# Nanobody variants against a DUF7661 domain-containing protein

Target, a DUF7661 domain-containing protein: MNTHARYFDLFGRIVSIVRQQGRWQAYDFGAEGKRRPADFQIPDFVEADELLQYLDDLFHEDATPRHPAVVEMPPPAP

Starting nanobody, numbered sequentially: EVQLVESGGGLVQPGGSLRLSCAASGFSRSVHLLIGWVRRAPGKGEELVARLNSYRGETYYADSVKGRFTISADISKNTAYLQMNSLRVEDTAVYYCARGRWTGRDEYTIDIWGQGTLVTVSS

Co-folded model of the target and the binder:
Amino acid sequence: MNTHARYFDLFGRIVSIVRQQGRWQAYDFGAEGKRRPADFQIPDFVEADELLQYLDDLFHEDATPRHPAVVEMPPPAP
Amino acid sequence: EVQLVESGGGLVQPGGSLRLSCAASGFSRSVHLLIGWVRRAPGKGEELVARLNSYRGETYYADSVKGRFTISADISKNTAYLQMNSLRVEDTAVYYCARGRWTGRDEYTIDIWGQGTLVTVSS
């Protein structure tokens, strides 16, 4: 089954997020391209079009002048 | 439709304590994530008393209540609390449970309000 992952820049932290079987799965995209499960949860009731606002609210205390909000981004280059 | 319902207000003597509760009813989308309390005293504007990021545990308290008030949440019960200790006459106000969201780097906006519960601190 093809699952479309979405990528977010959480104030310099890159995560990939996919919806699988009604659940959100989130992974950190670390240096050297290594991936591991992220240390946060996204509740199942959050809908796809709410994801950006949810992440911005969740992580807003990490905002800086350089990274003022969470942004959705294209998949990182290999 | 999301509703916030406060309880726990009342009359208390200075130095006393009260615990306010805020239950979310109806289906809520992220209402517990950024939850807080705003108070309105007679003749004064609104003051954000406390805010909680319920998933990360980050808090904000107004200087006027630091060390005396504690915000908390039980996500499984869809409920937030404000424990108010060492109450003073100046704490007399209507207290509103409020859901917020960030609308800019430094812009916190309240978009869901409860009905309010009266707290009176008097001898």

All structures and binding outcomes here were predicted by computation, not measured.

## CDR3 and the CDR1 and CDR2 flank

Carrying T103I and I110V, the binder was impaired in predicted binding relative to the start, which remained the template. Neither original CDR3 residue had steadily touched the target, and the variant could not be placed reliably, so contacts did not explain the loss.

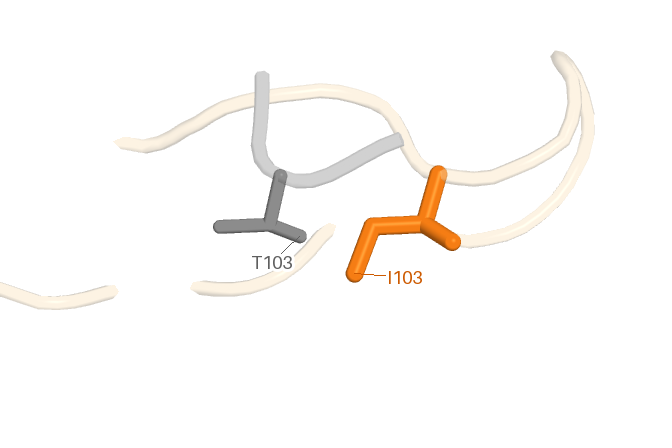
T103I on the template's pose, with the old side chain gray and the new orange; target residues, blue in other close-ups, are too distant to appear. Here and below, any dashes link polar atoms that lie close in one sampled model; the discussion ignores those that don't recur across predictions.

For the H32L, Y55V and G100I variant, predicted binding strength shrank. Of the replaced residues, only Tyr55 had made steady contact, against target Pro43, Tyr54 and Leu58. The new binding mode was uncertain, and no mutation could be blamed alone.

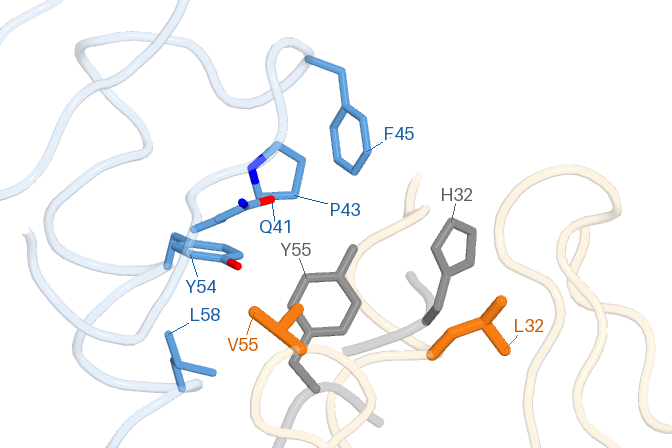
Y55V and H32L with target Pro43, Phe45, Tyr54 and Leu58.

When S28D, L33M and W102Q were introduced, the modelled complex was weaker. Binder Leu33 had rested against target Tyr54, Asp57 and Leu58, and binder Trp102 against target His60. Losing the broad indole ring may have mattered, but no dependable pose emerged to check this.

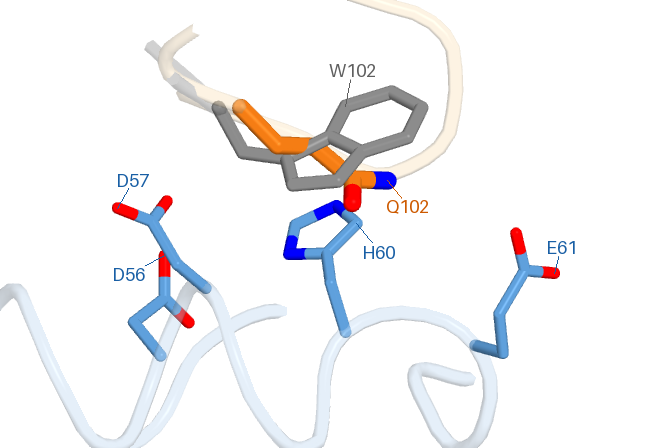
W102Q on the template's pose, with target Asp56, Asp57, His60 and Glu61.

Next came S28R, N53S and I110F: predicted binding worsened. Binder Asn53 had hydrogen-bonded to the backbone of target Leu58, which a shorter serine might not reach. The variant's placement was too uncertain to tell.

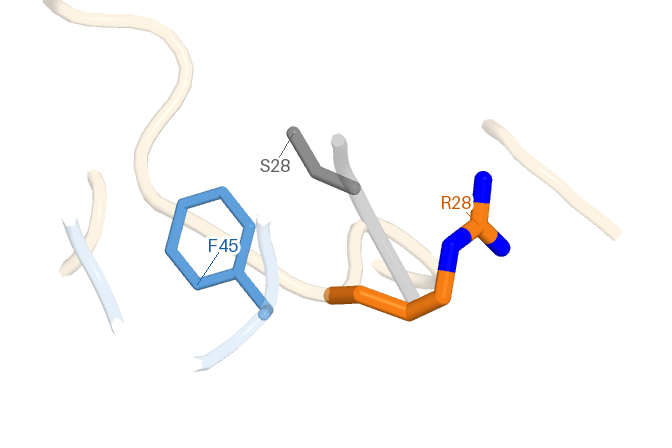
S28R on the template's pose, with target Phe45.

Carrying S28R and Y55V, the binder improved in predicted binding and became the template. Where Ser28 had grazed target Phe45, Arg28 lay against it and formed a salt bridge with target Glu47. The smaller Val55 kept only target Leu58 among the tyrosine's partners. Charge pairing plausibly helped, although the mutations were not separated.

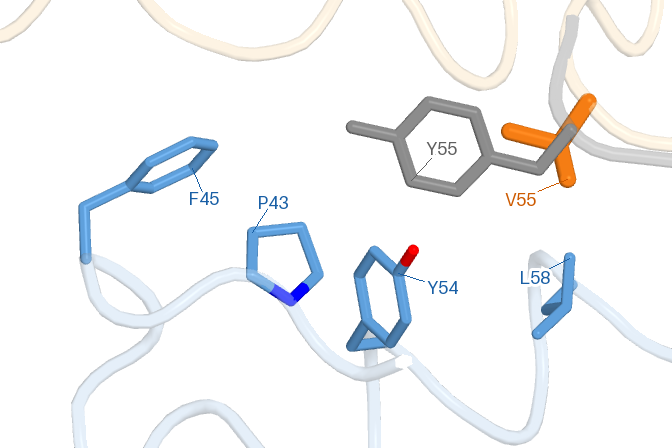
Y55V with target Pro43, Phe45, Tyr54 and Leu58.

## Around target Leu58 and His60

For the V31I and W102L variant, predicted binding strength shrank sharply. Binder Val31 had no steady partner, whereas Trp102 had covered target His60 and hydrogen-bonded through its backbone to target Gln53 and Asp57. Leucine may have supported that arrangement poorly, though the new geometry was unresolved.

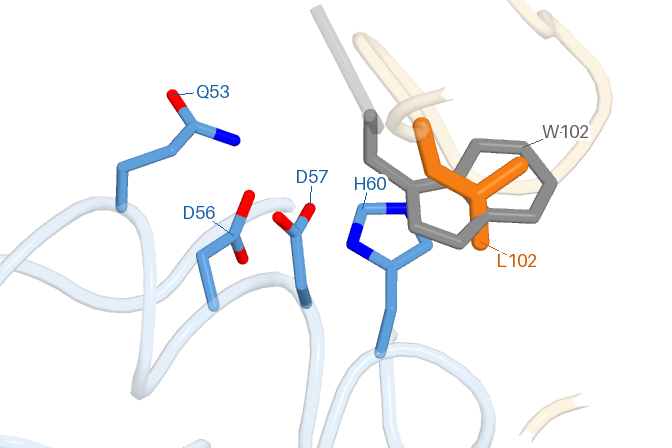
W102L on the template's pose, with target Gln53, Asp57 and His60.

When R101L and R105Y were introduced, the modelled complex was tighter, and both entered the template. Leu101 lay against target Gln53 as arginine had, suggesting that this contact needed no charge. Tyr105 kept the backbone hydrogen bond to target His60 and extended the packing from target Pro65 and Pro68 to Ala63 and Thr64. Aromatic rings often sit well against prolines, which may have contributed.

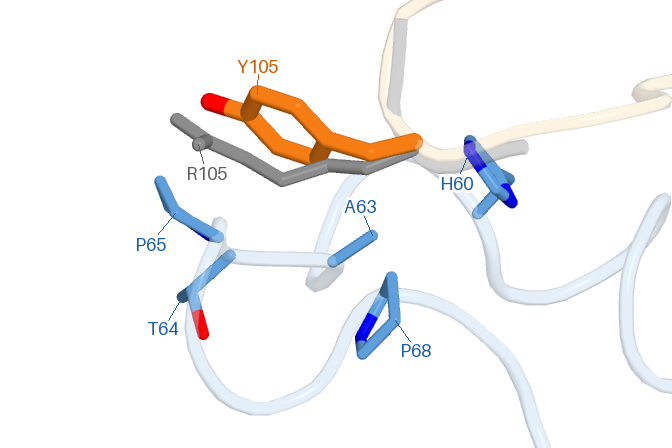
R105Y with target His60, Ala63, Thr64, Pro65 and Pro68.

S54L, G100I and Y105R followed: predicted binding worsened greatly. Leu54 found no steady partner, Ile100 only brushed target Asp57, and Arg105 retained the tyrosine's contacts. Binder Gly104 lost its backbone hydrogen bond to target His60, although contacts appeared elsewhere. Replacing flexible Gly100 may have strained CDR3, but the cause was unclear.

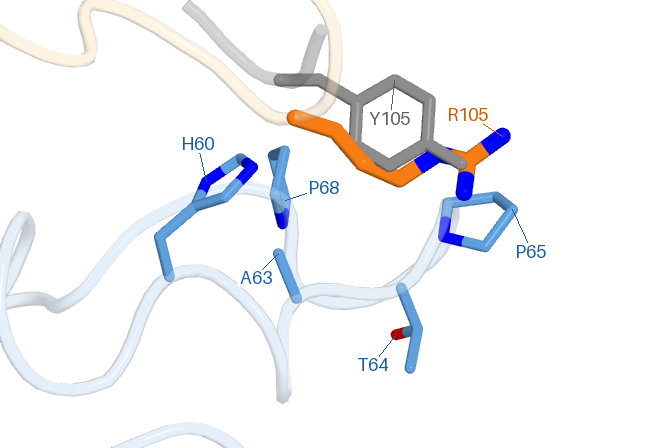
Y105R with target His60, Ala63, Thr64, Pro65 and Pro68.

Carrying N53S and Y105R, the binder was severely impaired in predicted binding. The pose shifted, Ser53 lacked the hydrogen bond to target Leu58, and Arg105 left target His60 and the following loop for Glu61. Binder Leu33, Leu34 and Arg56 also lost packing on the target helix.

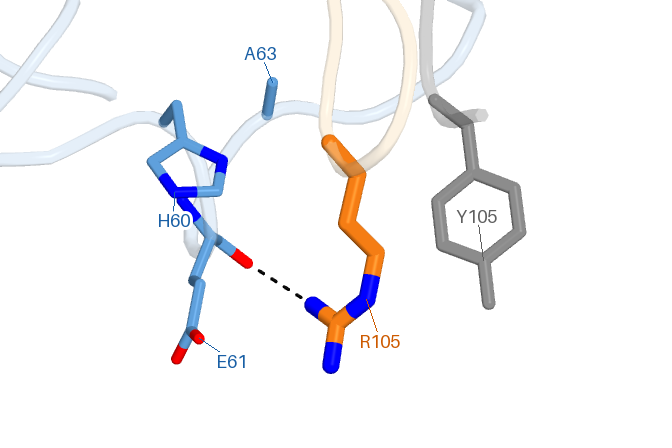
Y105R with target His60, Glu61 and Ala63, the old binder overlaid on the new pose.

For the Y105R and I110F variant, predicted binding strength fell. In a shifted pose, Arg105 hydrogen-bonded to target His60 and Glu61 but no longer reached the prolines, and Phe110 made no lasting contact. New hydrogen bonds from binder Ser30 and Asn53 apparently did not offset the losses, which included packing by binder Leu33 and Leu34.

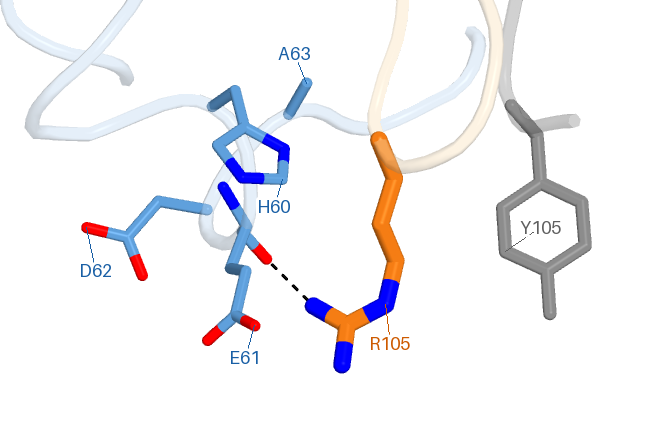
Y105R with target His60 through Ala63, the old binder overlaid on the new pose.

When N53Y and E58Y were introduced, the modelled complex was much weaker. The mutations removed binder Glu58's like charge near target Glu61, but also the amide that had bonded to target Leu58. The bulky rings may have crowded CDR2, though no reliable pose was available.

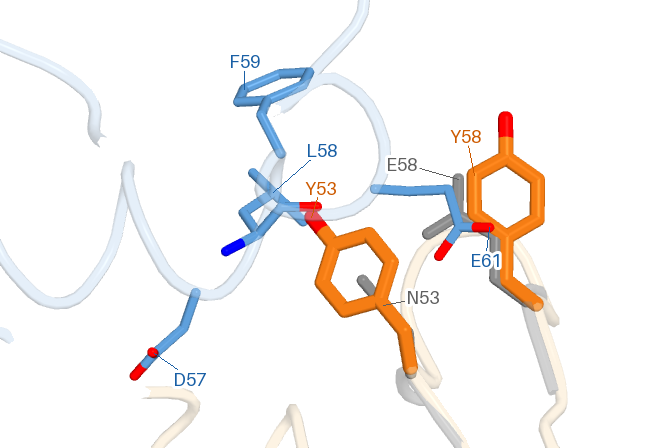
N53Y and E58Y on the template's pose, with target Asp57, Leu58, Phe59 and Glu61.

Next came H32L, N53S and Y105R: predicted binding improved, and this variant became the template. The pose shifted, with binder Arg28 gaining a salt bridge to target Asp49 and binder Ser30 a hydrogen bond to target Glu50. Arg105 hydrogen-bonded to target His60 and Glu61, while binder Leu33 and Leu34 gave up some packing.

N53S and Y105R alone had fared much worse on the same template, so H32L made the difference. Leu32 had no steady target contact, which suggested an indirect effect, perhaps on the shape of CDR1.

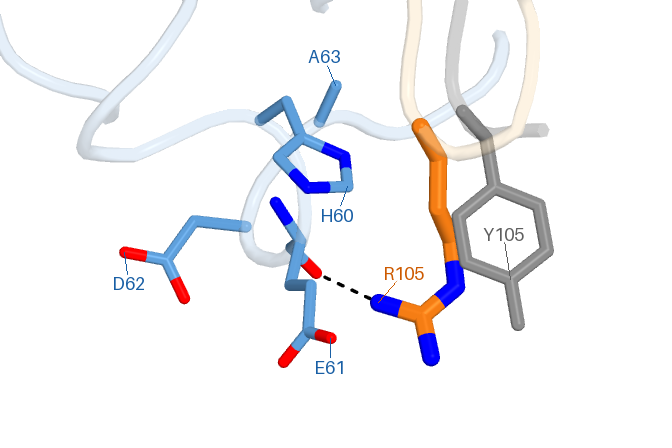
Y105R with target His60 through Ala63, the old binder overlaid on the new pose.

## The helix face and its flanking loops

Carrying V55M, E58D and W102M, the binder was greatly impaired in predicted binding. Met55 kept valine's partners, and Asp58 no longer approached target Glu61. Met102 still touched target Asp57 and His60 but lost the backbone hydrogen bond to target Gln53, so the rigid tryptophan may have helped position CDR3.

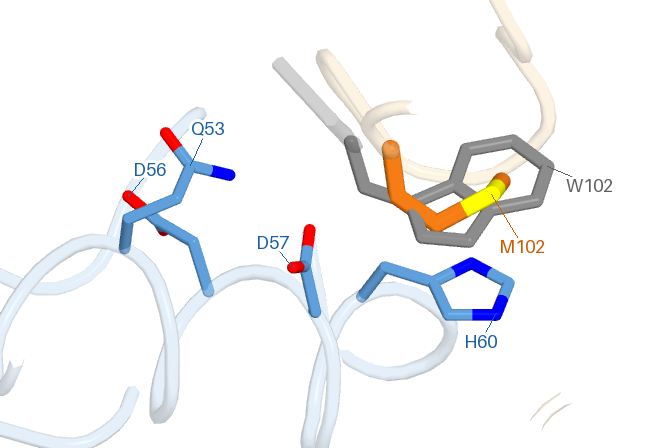
W102M with target Gln53, Asp56, Asp57 and His60.

For the V31I and L34Y variant, predicted binding strength shrank steeply. Ile31 had no steady partner. Tyr34 pressed against target Asp57, which leucine had only skimmed, while binder Val55 lost contact with that aspartate. The larger ring may have disturbed the neighbouring fit.

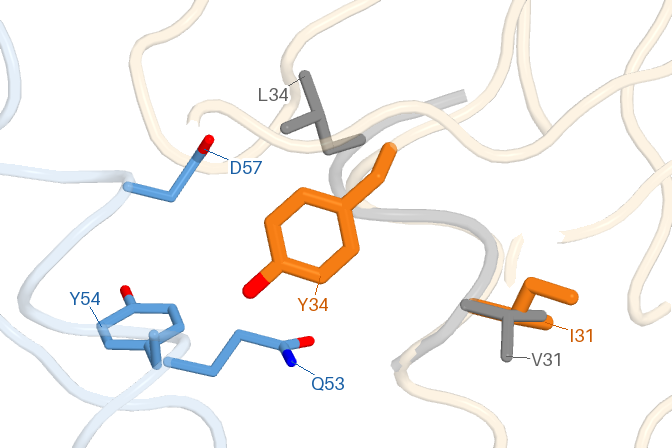
L34Y and V31I with target Gln53, Tyr54 and Asp57.

When R28S and L101R were introduced, the modelled complex was about as tight as before, and the template was kept. Ser28 replaced salt bridges to target Asp49 and Glu50 with a hydrogen bond to Glu50, and Arg101 still met target Gln53. Those salt bridges seemed dispensable here, unless the mutations offset each other.

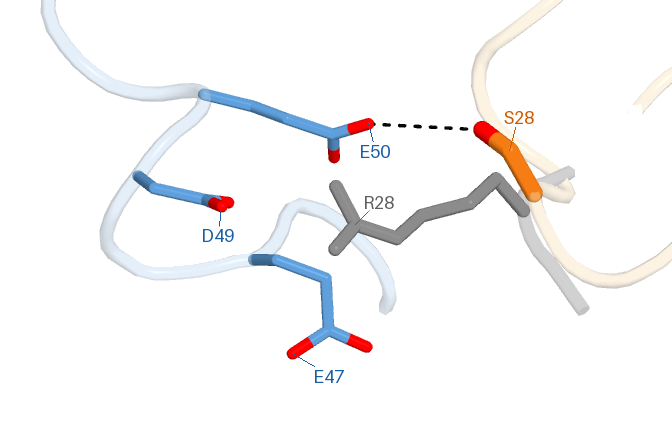
R28S with target Glu47, Asp49 and Glu50.

G104F and R105Y followed: predicted binding worsened. Phe104 scarcely reached target Pro68. Tyr105 engaged target Pro65 and Pro68 but gave up arginine's hydrogen bonds to target His60 and Glu61. Tyrosine had accompanied a gain earlier, so either the changed template or the loss of Gly104 could have been responsible.

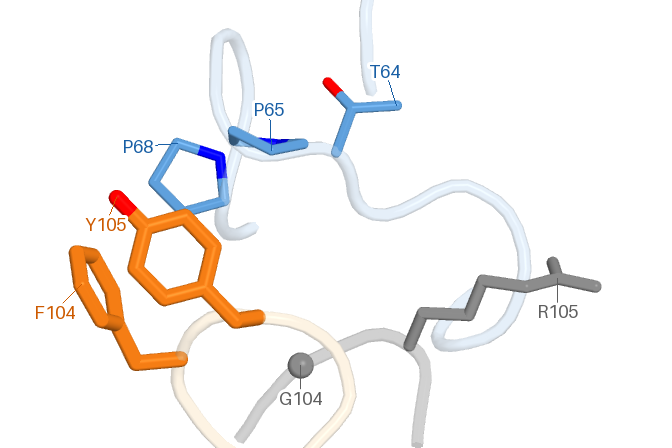
R105Y and G104F with target Thr64, Pro65 and Pro68, the old binder overlaid on the new pose.

Carrying R28S, L34Y and L101R, the binder was severely impaired in predicted binding. Ser28 and Arg101 met target Glu50 and Gln53 just as when that pair had changed little, which singled out L34Y. Tyr34 had no steady target contact here, so its cost may have arisen within the nanobody.

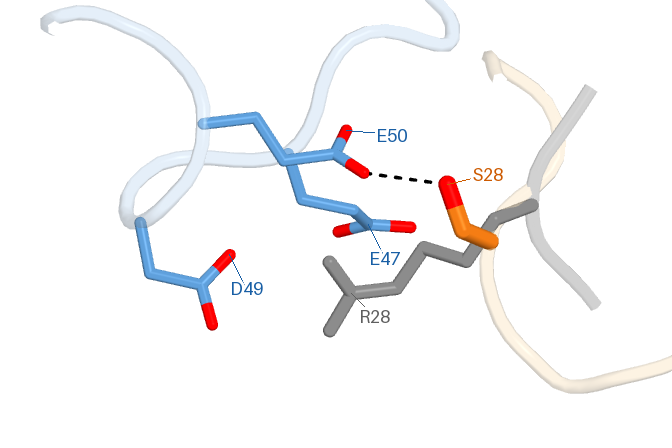
R28S with target Glu47, Asp49 and Glu50.

For the L34Y and L101R variant, predicted binding strength dropped sharply. Arg101 stayed against target Gln53, and Tyr34 lay on target Asp57. Tyrosine at this position thus accompanied a large loss whether or not it touched the target.

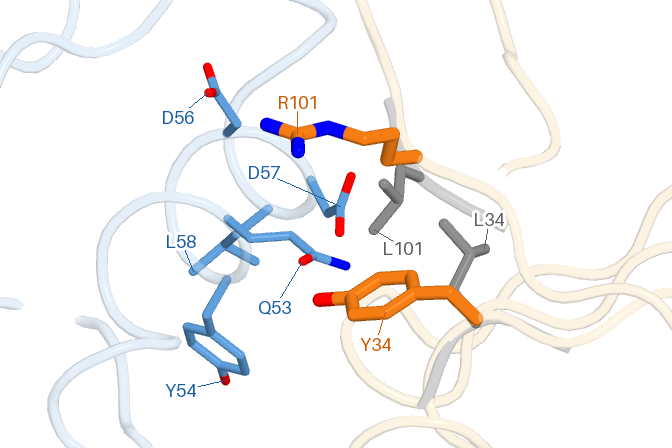
L101R and L34Y with target Gln53, Tyr54, Asp57 and Leu58.

When S30K and V55M were introduced, the modelled complex was much weaker. Ser30 had hydrogen-bonded to target Glu50, and Val55 had fitted against target Tyr54, Asp57 and Leu58. Longer side chains may have fitted poorly despite lysine's complementary charge, but the variant could not be placed with confidence.

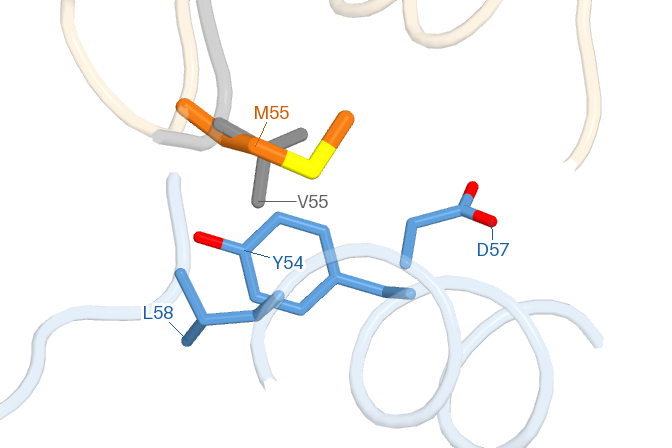
V55M with target Tyr54, Asp57 and Leu58.

## The interface as a whole

The best design carried S28R, H32L, N53S, Y55V and R101L: EVQLVESGGGLVQPGGSLRLSCAASGFRRSVLLLIGWVRRAPGKGEELVARLSSVRGETYYADSVKGRFTISADISKNTAYLQMNSLRVEDTAVYYCARGLWTGRDEYTIDIWGQGTLVTVSS

Its predicted binding was far better than that of the start, and its interface was modelled with moderate confidence.

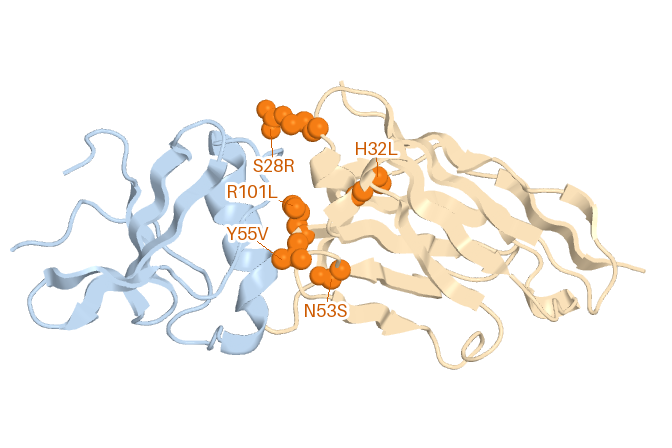
The final complex, with the target pale blue, the binder pale orange and side chains differing from the start as orange spheres.

The predictions favored polar partners for target Glu47, Asp49 and Glu50, supplied by binder Ser30 and by arginine, or perhaps serine, at position 28. Beside this acidic patch, nonpolar binder Leu33, Val55 and framework Ile75 covered target Phe45, Tyr54 and Leu58.

Farther along the helix, the favored design held target Gln53, Asp57 and His60 with Trp102, and target Glu61 with Arg56 and Arg105. Leucine or arginine at binder position 101 could lie against target Gln53, while the choice of arginine or tyrosine at 105 appeared to depend on context. Binder Leu32 was favored alongside Ser53 and Arg105 despite making no steady contact.

The predictions argued most clearly against tyrosine at binder position 34. Replacing binder Trp102, enlarging Gly100 or Gly104, or placing methionine at 55 also always accompanied weaker predicted binding, although none of these was tested alone.